Q: The target is a YCII-related protein from Alphaproteobacteria, possibly just one domain of it: MHYALLIHEPEAESYPEGEASPSWHAILDAHGQYGMQMGEAGVFVGGAGLKSATTATTVRVTPSGRTVHDGPFAETREQLGGLYMIDVPDLDAAIDWAKRLPIARNGSIEIRPMLPPPPQG

The starting binder is a nanobody: QVKLEESGGGLVQAGGSLRLSCAASERIDETASVAWFRQAPGAEREFVAVINLFFGLIYYADSVKGRFTISRDNAKVTVYLQMNNLKREDTAVYFCAVAGPGGFSSKEEKYDYWGQGTQVTVSS

Computed backbone of the complex, before any changes:
């Protein structure tokens, strides 16, 4: 069963100097170790870290057309900072992996079942 | 068929630096992981470092962490291993290897393509 682990963090609070913050370097190193643990267990499908939400660009589709705005899709307390895609037996296993996921204080991990992969031909 | 070619090995004094390169003969799948392994005389091949080319995840063996840096070029066809503060125990043949998606691992059996190796010799 494939799950997405969506990482939400309060960016400004967690990384006050952005990618220059010591906390950024520490969390990035922890993610390398976490990714290795998933790879060794055979559950790693993929994952990515995202740049700050301040670098986002949003295209909105409205009845009158498409518009482009600087910034993320919404202003929120937590920002999407990255994701993992994992292959585990069930939700309980996905929760166990999410509990070990490196994340900033006051962050959250949203676990979402993925659509099944295409049929193999 | 992807072929891998390591370069940059040689003789260096302890405390010195070398930069190894792993060049692919063809484009490597952007979801691939590229690792460095090494084999000292009379020893088993051991893991050194790995980078996932698309996701940017990096992991180092404890013995090299803080001294070695794995990186890639913007074209994603060459992976580097910068080796600083070299020690005699770093003397080995260094191999690069490529694994497909989901192959981010320290286990050599996960790697499908291997280079021929480049000798690194650290003298006292």
């Amino acid at each position: 069963m494939h799950y997405a682990l969506l990482i939400h963090e309060p960016e400004a609070e967690s990384y006050p100097e952005g990618e220059a913050s010591p906390s950024w370097h520490a969390i990035l190193d922890a993610h390398g170790q976490y990714g290795m643990q998933m790879g060794e267990a055979g559950v790693f499908v993929g994952g990515a870290g995202l740049k700050s939400a301040t670098t986002a660009t949003t295209v909105r589709v409205t009845p009158s057309g498409r518009t482009v705005h600087d910034g993320p899709f919404a202003e929120t307390r937590e920002q999407l900072g990255g994701l993992y895609m994992i292959d585990v037996p069930d939700l309980d296993a996905a929760i166990d992996w999410a509990k070990r996921l490196p994340i900033a204080r006051n962050g959250s991990i949203e676990i979402r079942p993925m659509l099944p992969p295409p049929p193999q031909g | 068929q992807v072929k891998l070619e390591e370069s940059g090995g040689g003789l260096v004094q302890a405390g010195g630096s070398l930069r190894l390169s792993c060049a692919a003969s063809e484009r490597i799948d952007e979801t691939a992981s590229v690792a460095w392994f090494r084999q000292a005389p009379g020893a088993e091949r051991e893991f050194v470092a790995v980078i996932n080319l698309f996701f940017g995840l990096i992991y180092y063996a404890d013995s090299v962490k803080g001294r070695f840096t794995i990186s890639r070029d913007n074209a994603k066809v060459t992976v580097y291993l910068q080796m600083n503060n070299l020690k005699r125990e770093d003397t080995a043949v260094y191999f690069c290897a490529v694994a497909g998606p989901g192959g981010f691992s320290s286990k050599e059996e996960k790697y499908d393509y291997w280079g021929q190796g480049t000798q690194v010799t650290v003298s006292s």

How does it sit on the target?

A: It spans a helix, a loop and a neighbouring strand. In the binder's CDR2, Phe55 lies against the target's Gly46, Gly47 and Ala48, Leu57 against the loop residue Phe44, and Tyr59 against Gln33 and Met36 on the helix. The framework residue Lys65 forms a salt bridge with the target's Asp29.

From CDR3, Phe104 covers the target's Gly35, Met36 and Phe44. The binder's Ser106 rests on Met36 and hydrogen-bonds to Glu40, which the binder's Lys107 also touches. Numbering runs sequentially along each chain and follows no antibody scheme. All structures and binding outcomes here are computed predictions, not measurements.

Q: With that design as the parent, the best so far, what does p.Leu57Met in CDR2 do?

A: It is predicted to weaken binding. The parent's leucine leans on the target's Phe44, whereas the variant has no reliable pose from which to read contacts. Methionine is also hydrophobic, but it is unbranched and more flexible, so it may hold less firmly against the ring.

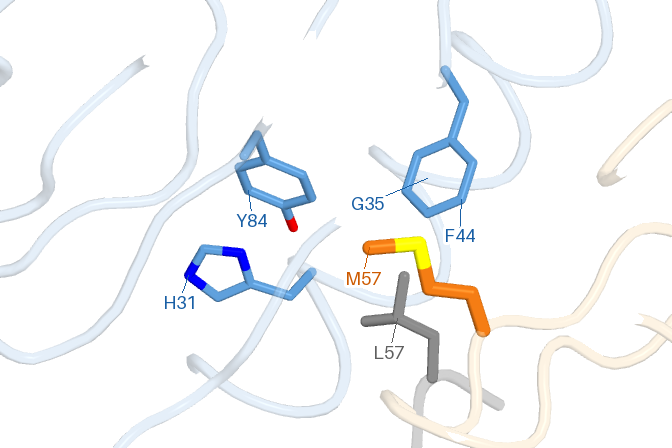
The p.Leu57Met swap near the target's His31, Gly35, Phe44 and Tyr84, with the old side chain gray, the new one orange and target residues blue. The close-ups each come from a single predicted structure, whose polar contacts are dashed; the text goes by what most predictions agree on, which may be fewer bonds.

Q: And p.Leu57Thr?

A: Predicted binding is reduced, and again the binder cannot be placed with confidence. Threonine is shorter than leucine and carries a hydroxyl, so it probably offers the target's Phe44 too little nonpolar surface. Leucine stays.

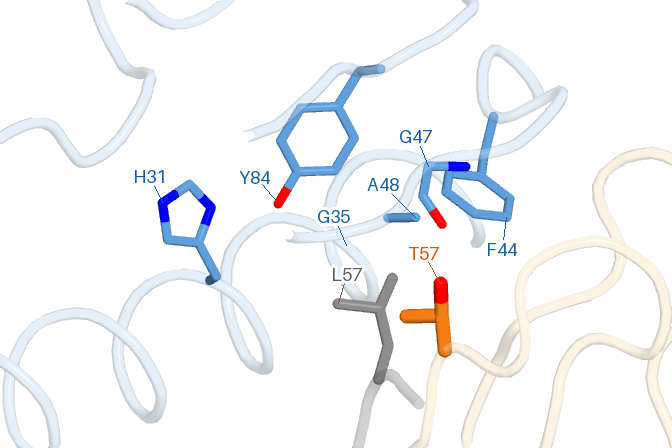
The p.Leu57Thr swap with the target's His31, Gly35, Phe44, Gly47, Ala48 and Tyr84.

Q: What about p.Phe55Glu, in the same loop?

A: Predicted affinity decreases. The parent's ring lies over the target's Gly46, Gly47 and Ala48, where minimal side chains leave the backbone accessible. The variant's pose is uncertain, but a negative charge would plausibly be costly there, shedding water with little to compensate.

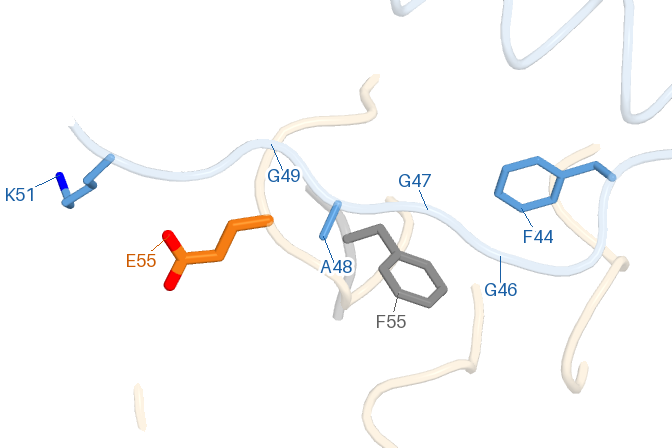
The p.Phe55Glu swap with the target's Phe44, Gly46, Gly47, Ala48, Gly49 and Lys51.

Q: How does p.Ser105Pro in CDR3 fare?

A: This swap is predicted to be harmful. Serine only grazes the target's Met36 and Glu40, yet the proline variant has no dependable pose. Proline restricts the backbone and removes its amide hydrogen, which could disturb the binder's Phe104 and Ser106 on either side.

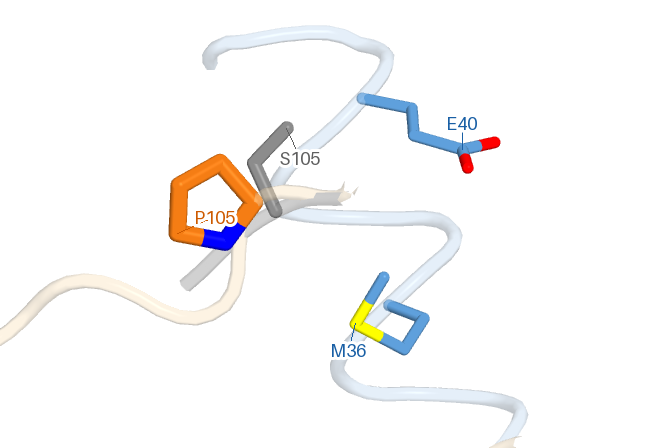
The p.Ser105Pro swap with the target's Met36 and Glu40.

Q: Back in CDR2, what happens with p.Tyr59Arg?

A: It is predicted to weaken binding. Tyrosine sits against Gln33 and Met36 of the target helix, and with arginine no convincing arrangement emerges. A flexible, charged chain is likely a poor substitute for a rigid ring lying beside methionine.

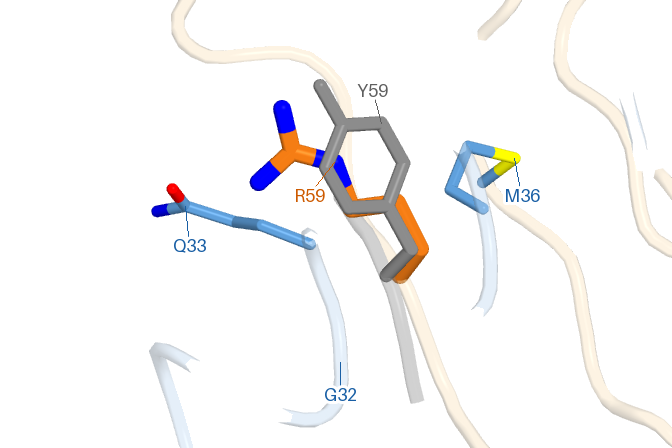
The p.Tyr59Arg swap with the target's Gly32, Gln33 and Met36.

Q: What does p.Val50Thr, also in CDR2, do?

A: Predicted binding is essentially unchanged. Valine and threonine have nearly the same shape, and each just brushes the target's Met36. Exchanging a methyl for a hydroxyl seems to matter little at so light a contact. The parent keeps valine.

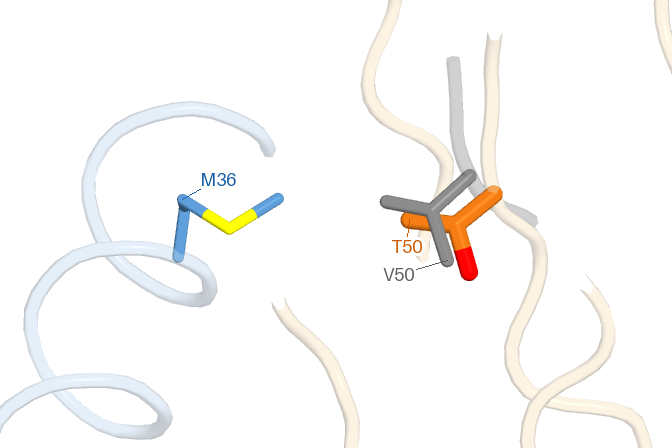
The p.Val50Thr swap with the target's Met36.

Q: And p.Phe55Gln?

A: The swap is predicted to be harmless, though no gain, so phenylalanine stays. Glutamine loses the contact with the target's Gly46 but still lies against Gly47 and Ala48, so a ring appears dispensable here. Since glutamine and glutamate are almost the same shape, the earlier setback probably came from the charge.

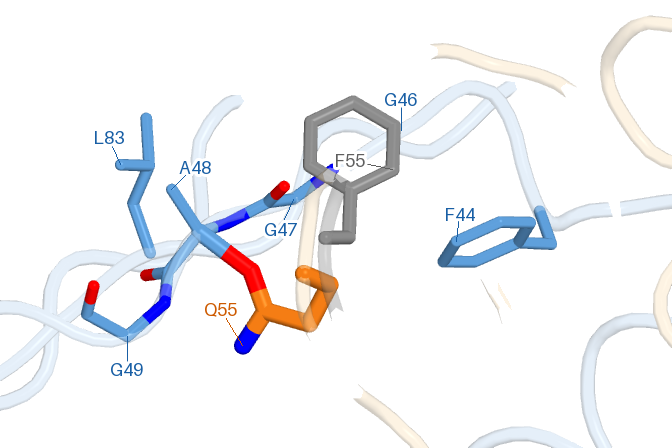
The p.Phe55Gln swap with the target's Phe44, Gly46, Gly47, Ala48, Gly49 and Leu83.

Q: What comes of p.Leu57Ile?

A: Predicted affinity increases substantially, and this variant becomes the parent. Isoleucine keeps leucine's contact with the target's Phe44 and adds one with His31, linking the target's loop and helix.

The two residues are isomers, but isoleucine branches closer to the backbone, which may present its nonpolar surface at a better angle. Threonine branches there too and methionine is hydrophobic too, so the advantage seems to need shape and nonpolar bulk together.

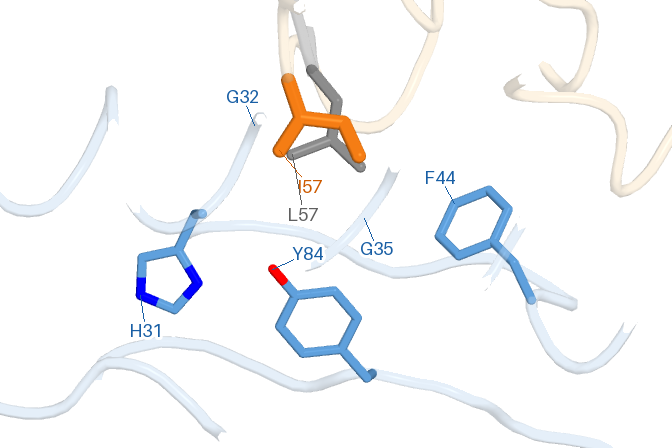
The p.Leu57Ile swap with the target's His31, Gly32, Gly35, Phe44 and Tyr84.

Q: What does p.Ser105Pro do in this new parent?

A: Predicted binding is sharply reduced. Serine's light touch on the target's Met36 and Glu40 again gives way to an uncertain pose. A loss in both backgrounds supports the idea that this part of CDR3 needs a backbone shape that proline disfavors.

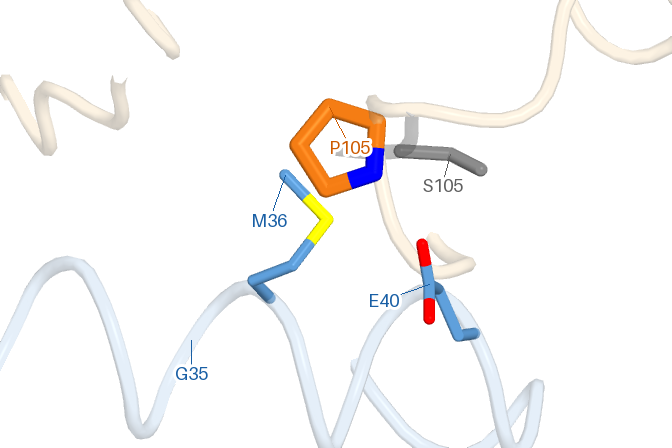
The p.Ser105Pro variant laid onto the parent's pose, with the target's Gly35, Met36 and Glu40.

Q: How about p.Phe54Ser in CDR2?

A: It is predicted to strengthen binding and is carried forward. Phenylalanine rested on the target's Ala48, while serine instead hydrogen-bonds to the backbone of Gly47. A small polar residue may suit this spot because it can approach the strand closely and pair with an exposed backbone group.

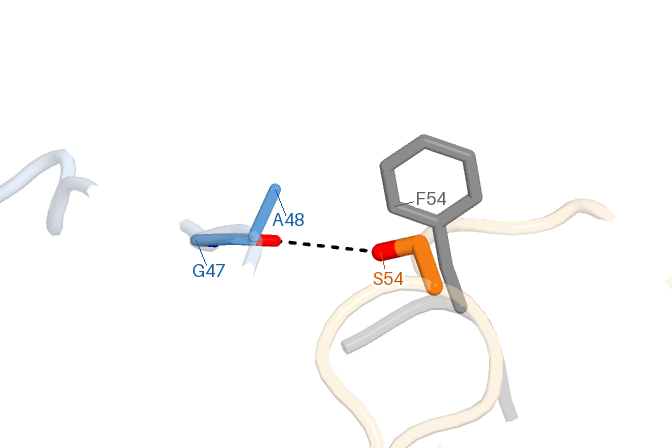
The p.Phe54Ser swap with the target's Gly47 and Ala48.

Q: With Ile57 and Ser54 in the parent, what does p.Tyr59Leu do?

A: Predicted affinity decreases steeply. Tyrosine's packing on the target's Gln33 and Met36 has no trustworthy counterpart in the variant. Leucine is uncharged, so arginine's charge is unlikely to be the whole story at this position. Tyrosine's reach, flat face or hydroxyl may be what counts.

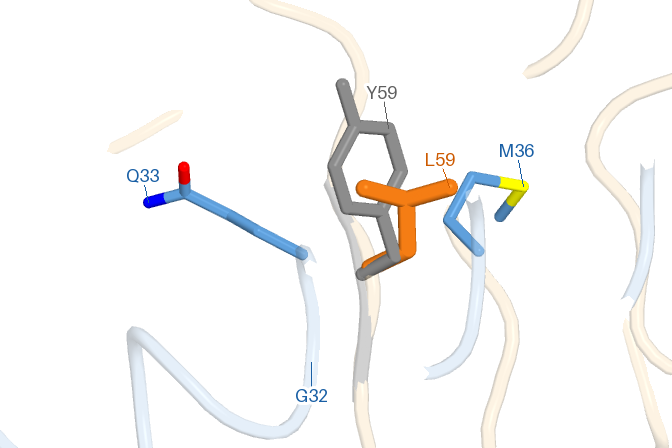
The p.Tyr59Leu variant laid onto the parent's pose, with the target's Gly32, Gln33 and Met36.

Q: And p.Gly103Ile in CDR3?

A: This one is predicted to be helpful, and it joins the parent. Glycine had no lasting contact with the target, and isoleucine only skims Phe44. Meanwhile the binder's Ser106 loses a hydrogen bond to the target's Glu40. These contacts do not readily explain the gain. Replacing glycine might steady the loop next to the binder's Phe104, but that is conjecture.

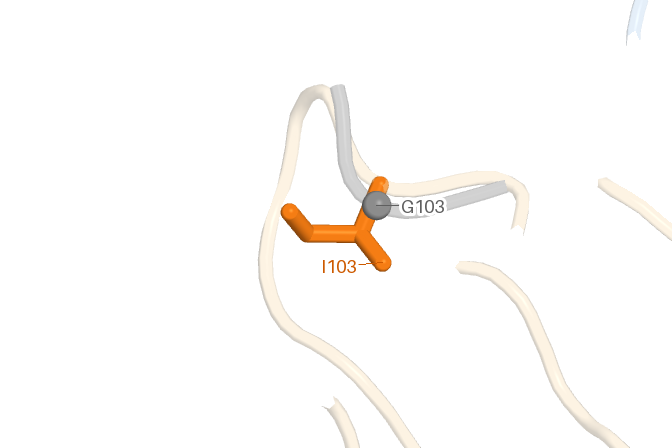
The p.Gly103Ile swap, with no target residue near enough to be drawn.

Q: What is the effect of p.Ser106Val, further along CDR3?

A: Predicted binding is reduced, so serine stays. Both residues lie against the target's Met36, leaving no change in contacts to account for the loss. Valine's branched bulk, or its lack of a hydroxyl near the target's Glu40, may fit less well.

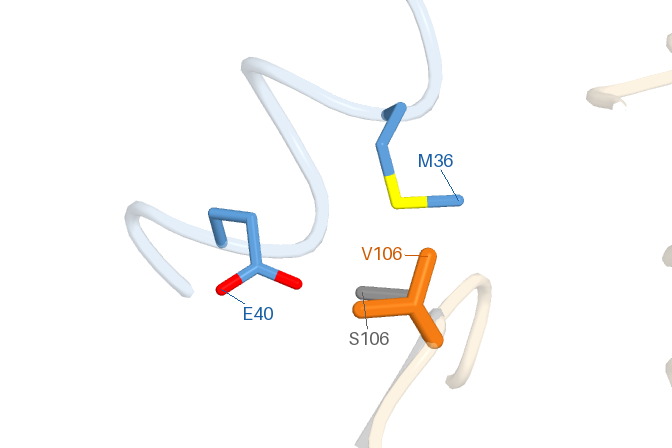
The p.Ser106Val swap with the target's Met36 and Glu40.

Q: And p.Glu108Pro, in the same loop?

A: Predicted affinity stays about level, and the swap is not kept. Neither residue makes a persistent contact with the target. Proline seems acceptable here, away from the interface, unlike at position 105 between contacting residues.

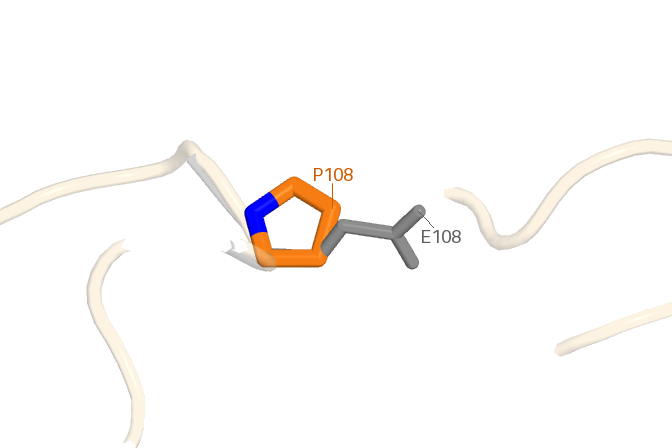
The p.Glu108Pro swap, with no target residue near enough to be drawn.

Q: How does p.Tyr59Lys fare?

A: It is predicted to weaken binding greatly. The parent has tyrosine against the target's Gln33 and Met36, and the variant cannot be positioned reliably. Lysine, arginine and leucine differ in charge and length, but all lack an aromatic ring, which suggests that this patch of helix favors one.

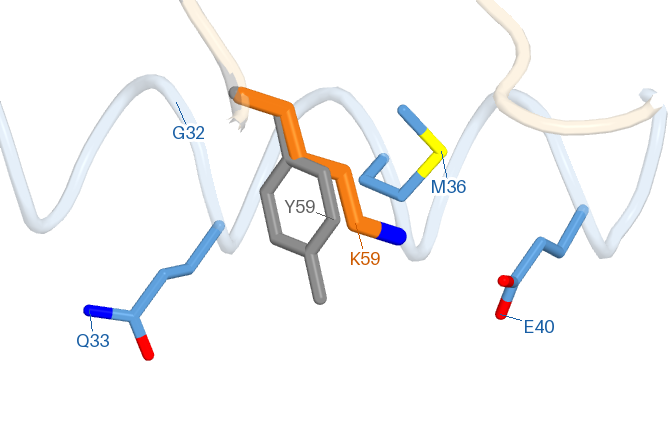
The p.Tyr59Lys variant laid onto the parent's pose, with the target's Gly32, Gln33, Met36 and Glu40.

Q: What about p.Phe104Tyr in CDR3?

A: The swap is predicted to be harmful. Tyrosine covers the target's Gly35, Met36 and Phe44 just as phenylalanine does, and the binder's Ser54 even regains its hydrogen bond to the Gly47 backbone, which is not evident in the current parent. The contacts therefore leave the loss unexplained. The added hydroxyl may be crowded or poorly solvated in this largely nonpolar site.

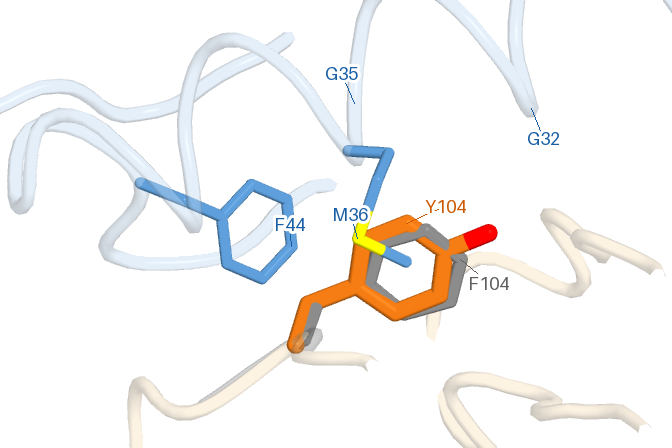
The p.Phe104Tyr swap with the target's Gly32, Gly35, Met36 and Phe44.

Q: And p.Phe104Thr?

A: Predicted affinity decreases by a wide margin. Phenylalanine spans the target's Gly35, Met36 and Phe44, while the threonine variant finds no credible pose. Glycine leaves room on the helix surface that a ring can fill and a small polar residue probably cannot. Taken with tyrosine, this suggests a need for both size and nonpolar character.

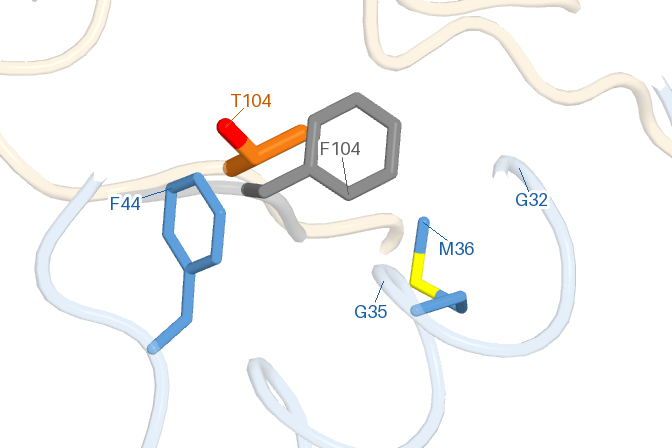
The p.Phe104Thr variant laid onto the parent's pose, with the target's Gly32, Gly35, Met36 and Phe44.

Q: Which design comes out best overall?

A: The one combining p.Leu57Ile, p.Phe54Ser and p.Gly103Ile. Its predicted binding is greatly improved over the start, and its interface is modelled with confidence. Its sequence is: QVKLEESGGGLVQAGGSLRLSCAASERIDETASVAWFRQAPGAEREFVAVINLSFGIIYYADSVKGRFTISRDNAKVTVYLQMNNLKREDTAVYFCAVAGPGIFSSKEEKYDYWGQGTQVTVSS

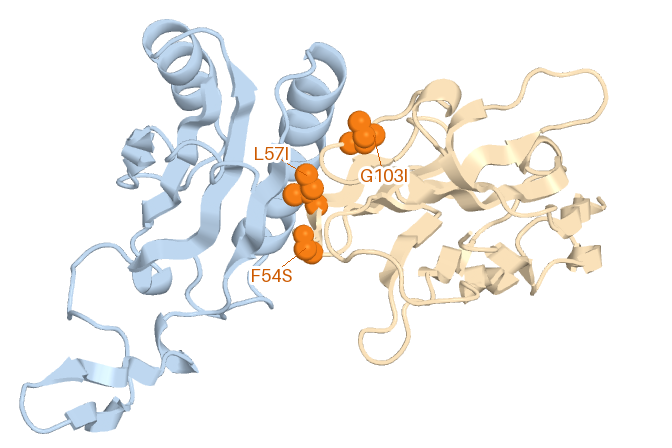
The whole final complex, with the target pale blue, the binder pale orange and the side chains that differ from the start as orange spheres.

Q: So what does this target want from a binder?

A: The predictions favor close, mostly nonpolar packing around the target's Met36 and Phe44. On the binder, that means isoleucine at 57 to reach His31 and Phe44, tyrosine at 59 against Gln33 and Met36, and phenylalanine at 104 over Gly35, Met36 and Phe44. The binder's Phe55 ends up covering the target's Phe44, Gly47, Ala48, Gly49 and Tyr84, although neutral glutamine did about as well in the starting design. The binder's Lys65 keeps its salt bridge to the target's Asp29, but its importance is untested.

Around that core, the predictions prefer serine to phenylalanine at binder position 54, serine to valine at 106 and isoleucine to glycine at 103. Those reasons are less certain, since even the Ser54 hydrogen bond is not a steady feature of the final interface. The modelled results argue against a negative charge at 55, methionine or threonine at 57, nonaromatic replacements at 59, a smaller or more polar residue at 104, and proline at 105.